The surface that this nanobody covers on the Arm DNA-binding domain-containing protein from Sutterella has three parts: strands bearing aliphatic side chains, a helix presenting leucine beside arginine, and a histidine-rich loop. All structures and binding outcomes described here are computational estimates, and none has been measured.

Target sequence: MSKNLSTRKIAALRPREKRYTVTDSHGLTLRVYPSGVKSWCLRISYGGRVTDLSLGRWPEVSLMQARQLARRNRQAPEGVDRRRHPLHPCR

Starting nanobody: QVQLVESGGRLVQTGGSLRLSCAASGDTLGIIYVGWFRQAPGKEREFVAAIFWLGGTPYYADSVAGRFTISRDNAKNTVALQMNSLKPEDTAIYYCAADAIGAGGRLETYWGQGTQVTVSS

Folding the sequences together gives this model.
């Protein structure tokens, strides 16, 4: 219960002095920056390694859209090497 | 699997403009972002611009910022690169690329076959 976001909860999140993270499900998180920017991050695990991918910013990417991508998040087959991201990892 | 097809590359004069298009098909529901890379003869492939598939936030290499604009077309499955104030050093094969999560949860990068842009003096 306490781990699930709602559009109303996201809109109420306030920036703080330091970046902080709020967790949803399936490896989906929302990072809230001191500037007020809210960015979606998807944590993907495969081959025993973890990487964070940026999905874009709230509200341009809605909670529903971010969750659609997150529901695809499954562990990669064992032995598959880590894929390179040509664009923007979540940092 | 995602298929990417670039179009619009041609010969143009210095100072001219050109619009490239990238059409995505197949399993497009997992696309995270689409971008453009370019490779000139004898040089390494370099990043040009990218856009997040869902939210539309664009990013640009310093060498093209202010001259190029990446956008999604009215159709969700197409990304365009508007190239203005073209210079001879913009001459390259332009490739569309996408990072996507497949239905099986694998993150993969897909590449188009490229479209040639030639900027003459």
């Amino acid at each position: 219960m306490s781990k699930n976001l709602s559009t109303r909860k996201i809109a109420a999140l306030r920036p703080r002095e330091k970046r902080y993270t709020v967790t949803d499900s399936h490896g989906l998180t929302l990072r809230v920056y001191p500037s007020g920017v809210k960015s979606w991050c998807l944590r993907i695990s495969y081959g025993g390694r973890v990487t964070d991918l940026s999905l874009g910013r709230w509200p341009e990417v809605s909670l529903m859209q971010a969750r659609q991508l997150a529901r695809r998040n499954r562990q990669a087959p064992e032995g598959v090497d880590r894929r390179r991201h040509p664009l923007h990892p979540c940092r | 699997q995602v298929q990417l097809v670039e179009s619009g590359g041609r010969l143009v004069q210095t100072g001219g403009s050109l619009r490239l298009s990238c059409a995505a098909s197949g399993d497009t529901l997992g696309i995270i972002y689409v971008g453009w890379f370019r490779q000139a003869p004898g040089k390494e492939r370099e990043f040009v611009a990218a856009i997040f598939w869902l939210g539309g936030t664009p990013y640009y290499a310093d060498s093209v910022a202010g001259r190029f604009t990446i956008s999604r077309d009215n159709a969700k499955n197409t990304v365009a690169l508007q190239m203005n104030s073209l210079k001879p050093e913009d001459t390259a094969i332009y490739y569309c690329a996408a990072d996507a999560i497949g239905a099986g949860g694998r993150l993969e990068t897909y590449w188009g076959q490229g479209t040639q842009v030639t900027v003459s003096s």

Numbering is sequential along each chain and follows no antibody scheme. Initially, binder I32, F52 and L107 lie on the target strand around L53 and L55. At the helix, binder L54 meets target Q65 and L69, while binder D27 and I101 engage target R72. Binder Y33, F37, Y59 and D99 cover the target loop from H85 to H88. Each trial alters the parent sequence, meaning the best design so far.

The G30→E + D99→P variant is predicted to bind the target far worse. In the parent sequence, G30 of CDR1 grazes target L69 and R72, and D99 of CDR3 rests against target H85 and P86. The variant has no reliable placement. Glutamate may crowd the helix, or proline may distort CDR3, but the two effects cannot be separated.

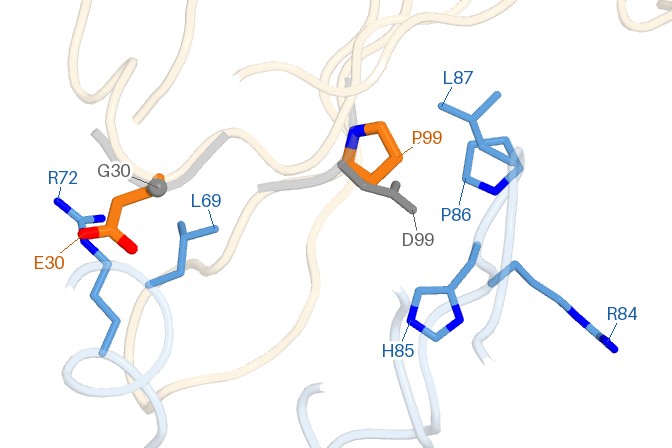
G30→E + D99→P laid onto the parent pose near target L69, R72, H85 and P86, with old side chains gray, new ones orange and target residues blue. Throughout, dashed lines are the polar contacts of just the one model drawn; the text counts only contacts that most of the models share.

With Y59→F + L107→F, predicted binding moves little in either direction. Binder position 59, in CDR2, touches target H88 with or without its hydroxyl. In CDR3, L107 contacts target L53 and H85, whereas the larger phenylalanine meets I44, Y46, L53 and P86. The broader contact brings no evident net gain, and neither substitution is kept.

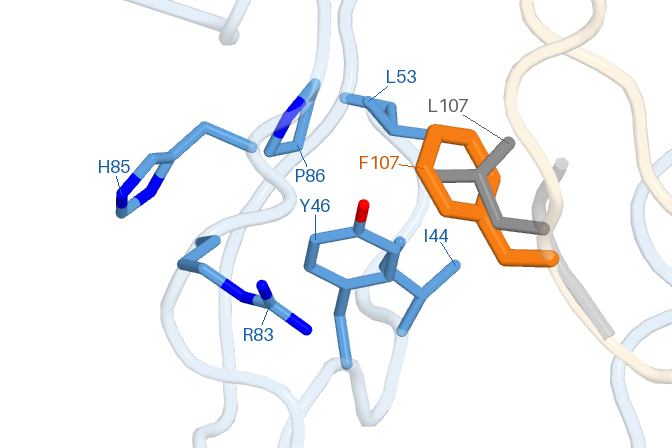
L107→F among target I44, Y46, L53, H85 and P86.

Against the target, the G105→D variant is computed to perform far worse than the parent sequence. This CDR3 glycine only brushes target R72 and R74. An acid might seem suited to those arginines, yet no dependable binding mode emerges. The loop may need glycine's flexibility or small size more than a complementary charge.

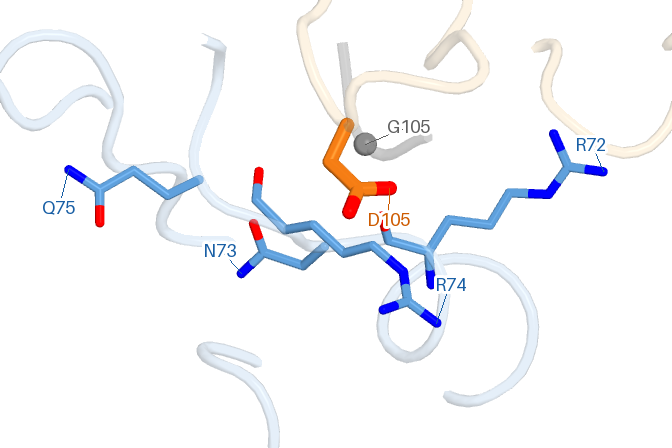
G105→D laid onto the parent pose beside target R72, N73, R74 and Q75.

G30→N + A103→P seems to diminish predicted affinity sharply. Both original residues are peripheral, binder G30 near target L69 and R72, and A103 of CDR3 near target R72 and R74. The variant cannot be positioned with confidence. Losing glycine and gaining proline each restrict the backbone, so altered loop shape is a plausible cause.

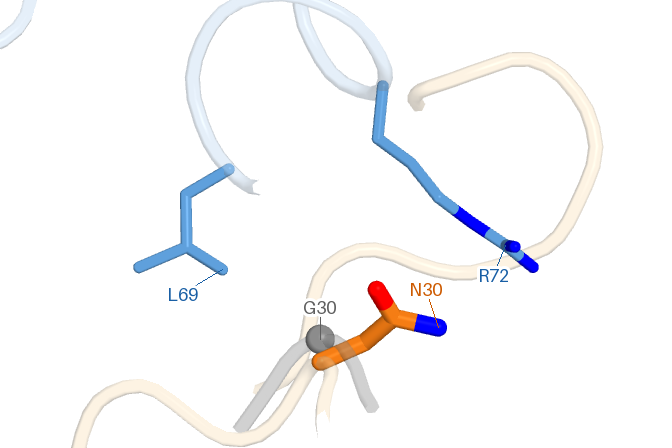
G30→N beside target L69 and R72.

The next trial evaluates G104→N, and this binder is expected to bind about as strongly as the parent sequence. A glancing CDR3 contact with target R74 gives way to equally faint ones with Q75 and P77. The amide probably remains largely in solvent, and it is not carried forward.

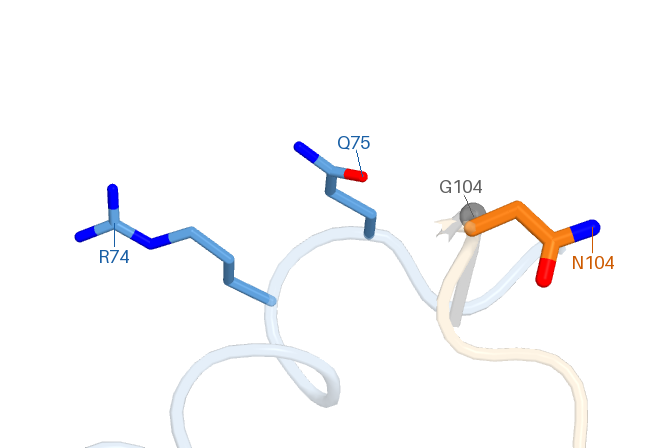
G104→N near target R74 and Q75.

The L54→G + L107→V variant is modelled as binding far worse. Binder L54, in CDR2, had nestled against target V61, Q65 and L69, and binder L107 against target L53 and H85. No convincing complex remains. Both substitutions remove nonpolar surface, which may leave these patches poorly covered, although either could dominate the loss.

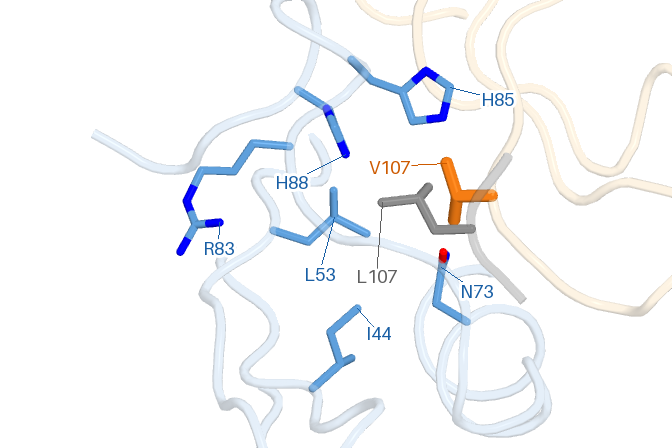
L107→V near target I44, L53 and H85.

For G102→T, predicted binding stays about level. This CDR3 position skims target R72 as either residue. Elsewhere, binder I32 gains target L53 and L69 while binder L107 loses target L53, changes that may offset each other. The parent sequence stands.

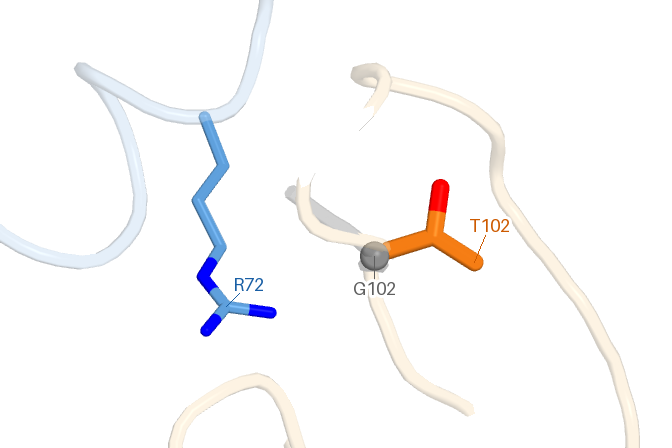
G102→T beside target R72.

The D27→E + L54→S variant performs far worse than the parent sequence in the prediction. D27 of CDR1 had formed a salt bridge with target R72, and binder L54 had covered target V61, Q65 and L69. The variant's placement is uncertain. Glutamate keeps the charge but extends its reach, while serine is small and polar, so either a misplaced carboxylate or lost hydrophobic contact could be responsible.

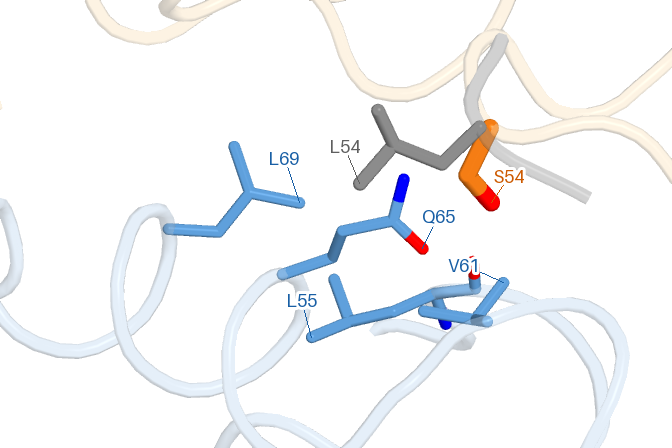
L54→S laid onto the parent pose near target L55, V61, Q65 and L69.

G35→K appears to enhance predicted affinity. Neither glycine nor lysine at this CDR1 position holds a consistent target contact here, but binder I32 gains target L53 and L69. The effect may be indirect. The same gains accompanied G102→T without net benefit, however, so the contacts do not fully explain it. This variant becomes the parent sequence.

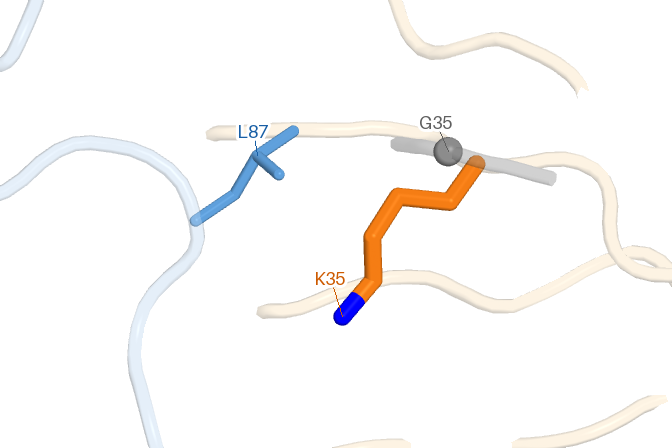
G35→K near target L87.

With I32→V + G102→T, the binder is predicted to bind more strongly than the new parent sequence. The shorter valine in CDR1 retains contact with target L53, L55 and L69, and binder T102 grazes target R72 as glycine did. Binder I101 regains a contact with target I44 seen in the starting design. A subtly better hydrophobic fit is possible, but threonine was tested alone only in an earlier background, so credit cannot be assigned. Both substitutions are kept.

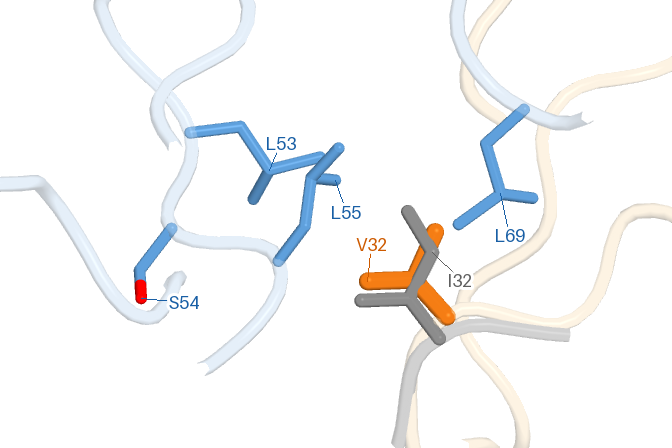
I32→V against target L53, L55 and L69.

The F52→Q + D99→L variant is computed to bind the target better. F52 of CDR2 had lain across target S54, L55, G56 and H88, whereas glutamine forms a hydrogen bond to S54. Binder position 99 stays marginal, brushing target L87 before and both Y46 and L87 afterward. New hydrogen bonds join binder Y33 to the backbone of target S54, and the backbone of binder G55 to that of target L55. Meanwhile binder V32, L54 and L107 lose target L55, L69 and L87, respectively. Polar pairing along the strand may outweigh the lost packing, and both substitutions enter the parent sequence.

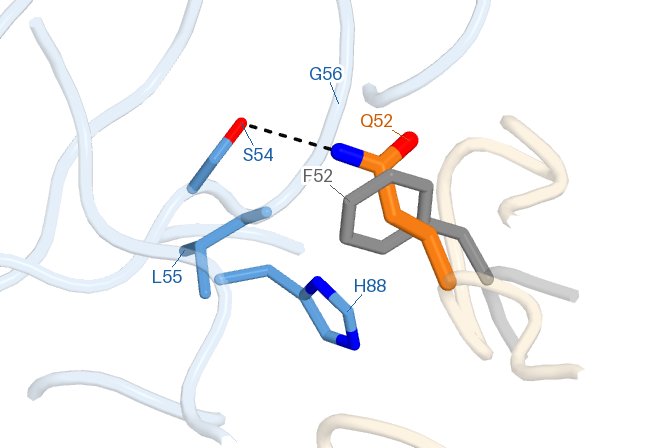
F52→Q beside target S54, L55, G56 and H88.

G30→N + A103→V sends predicted binding steeply downward. Binder N30 leans on target R72 and hydrogen-bonds to it, where glycine hardly touched, while position 103 still only skims that arginine. Binder G105 gains a backbone hydrogen bond to R72, and binder L54 recovers target L69. However, binder I101 loses its backbone bond to R72, and V32 loses target L69. The new interactions may displace more valuable ones.

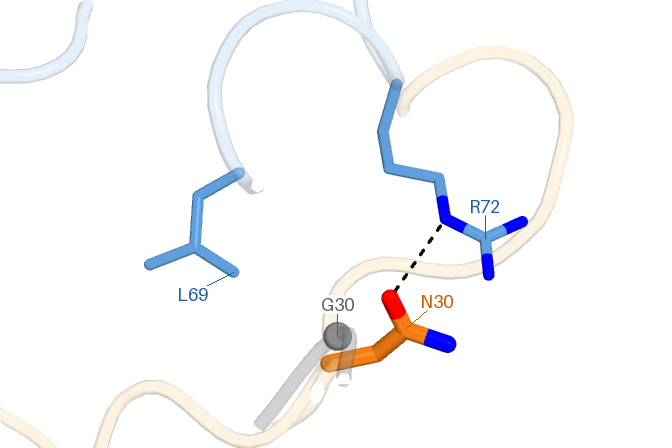
G30→N near target L69 and R72.

Against the target, the V32→Y + A97→Y variant is expected to perform far worse than the parent sequence. Binder Y32 adds target L42 and L55 to valine's partners, L53 and L69. Y97 in CDR3 reaches target H85, where alanine had no stable contact. Binder Y33 gains target L53, but I101 loses target I44. The bulky rings may strain the fit, though the contacts alone do not explain so large a decline.

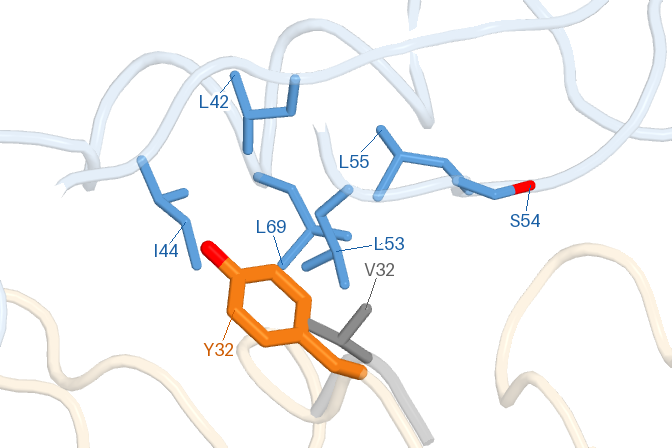
V32→Y among target L42, L53, L55 and L69.

Y33→F + L54→I seems to reduce modelled affinity greatly. In CDR1, phenylalanine still rests on target H88 but lacks tyrosine's hydrogen bonds to the backbone of target S54 and H88. Binder I54 keeps leucine's contacts with target V61 and Q65. The binder shifts, its V32 leaving target L69 and its G55 losing the backbone bond to target L55. The missing hydroxyl is a plausible cause, although isoleucine's branching may also disturb CDR2.

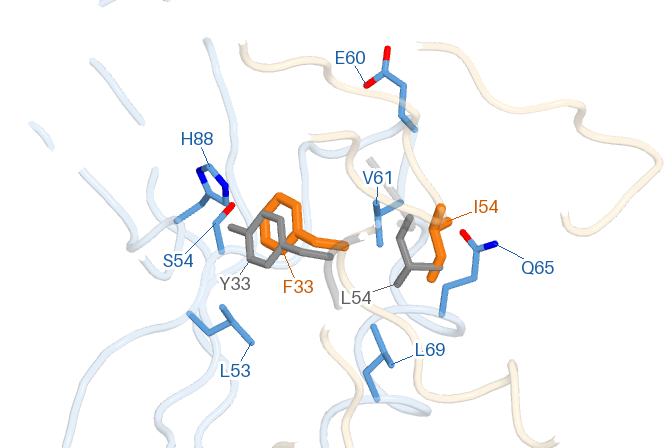
Y33→F + L54→I near target S54, V61, Q65 and H88.

A binder carrying D27→S + G105→A is predicted to bind more weakly than the parent sequence. Serine reduces the salt bridge with target R72 to a light touch. Binder position 105 moves from grazing target I44, R72 and A76 to grazing A76 and P77. Target L69 loses binder V32 and I101 but gains L54, and I101 also reaches target N73. Lost charge pairing, a stiffer CDR3 or both could explain the decline.

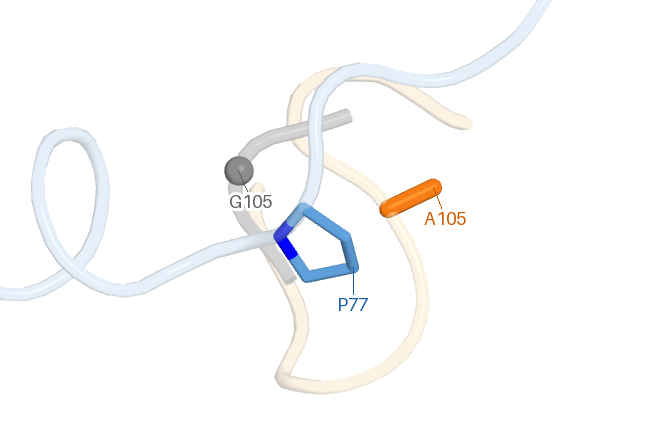
G105→A near target P77, with the earlier binder laid onto the new pose.

The K35→G variant is computed to bind about as well as the parent sequence. By this stage, binder K35 lies against target H85 and hydrogen-bonds to the backbone of P86, whereas glycine merely brushes L87. The binder resettles: Y33 and F37 gain target L87, and Y33 also reaches target P89. In exchange, target H88 loses its backbone bond to binder Y33 and its contact with Y59, and F37 leaves target H85. The loop apparently accepts either arrangement, and lysine is retained.

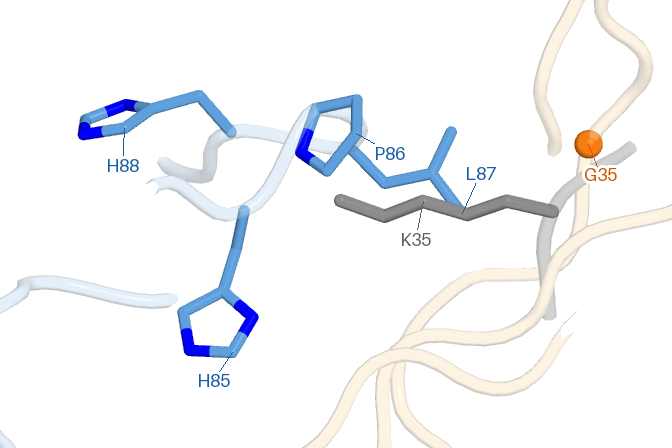
K35→G beside target H85, P86, L87 and H88.

The best design overall carries I32→V + G35→K + F52→Q + D99→L + G102→T. It is predicted to bind far better than the starting nanobody, with moderate confidence in the modelled interface.

Final sequence: QVQLVESGGRLVQTGGSLRLSCAASGDTLGIVYVKWFRQAPGKEREFVAAIQWLGGTPYYADSVAGRFTISRDNAKNTVALQMNSLKPEDTAIYYCAALAITAGGRLETYWGQGTQVTVSS

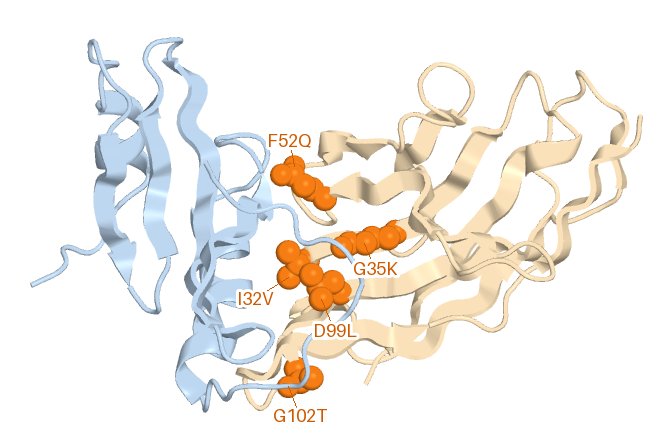
The whole final complex, with the target pale blue, the binder pale orange and side chains that differ from the start as orange spheres.

The predictions favor a binder that combines moderate aliphatic packing with well-placed hydrogen bonds. Binder V32, I101 and L107 cover the patch formed by target I44, Y46, L53 and L69, while binder L54 covers target V61 and Q65. Tyrosine at binder position 33, glutamine at 52 and the backbone of G55 pair with the target strand at S54 and L55. Aspartate at binder position 27 and the backbone of I101 hold target R72. Binder F37 and Y59 supply rings for the target's loop histidines, where binder K35 also sits but appears dispensable in the final setting.

The predictions also favor keeping glycine at binder position 105, where aspartate alone is very costly. With less certainty, because these substitutions came in pairs, they argue against replacing binder D27 or G30, shrinking L54 or L107, removing the Y33 hydroxyl, placing proline at 99 or 103, or placing large rings at 32 and 97. On this surface, added contact does not by itself improve predicted binding.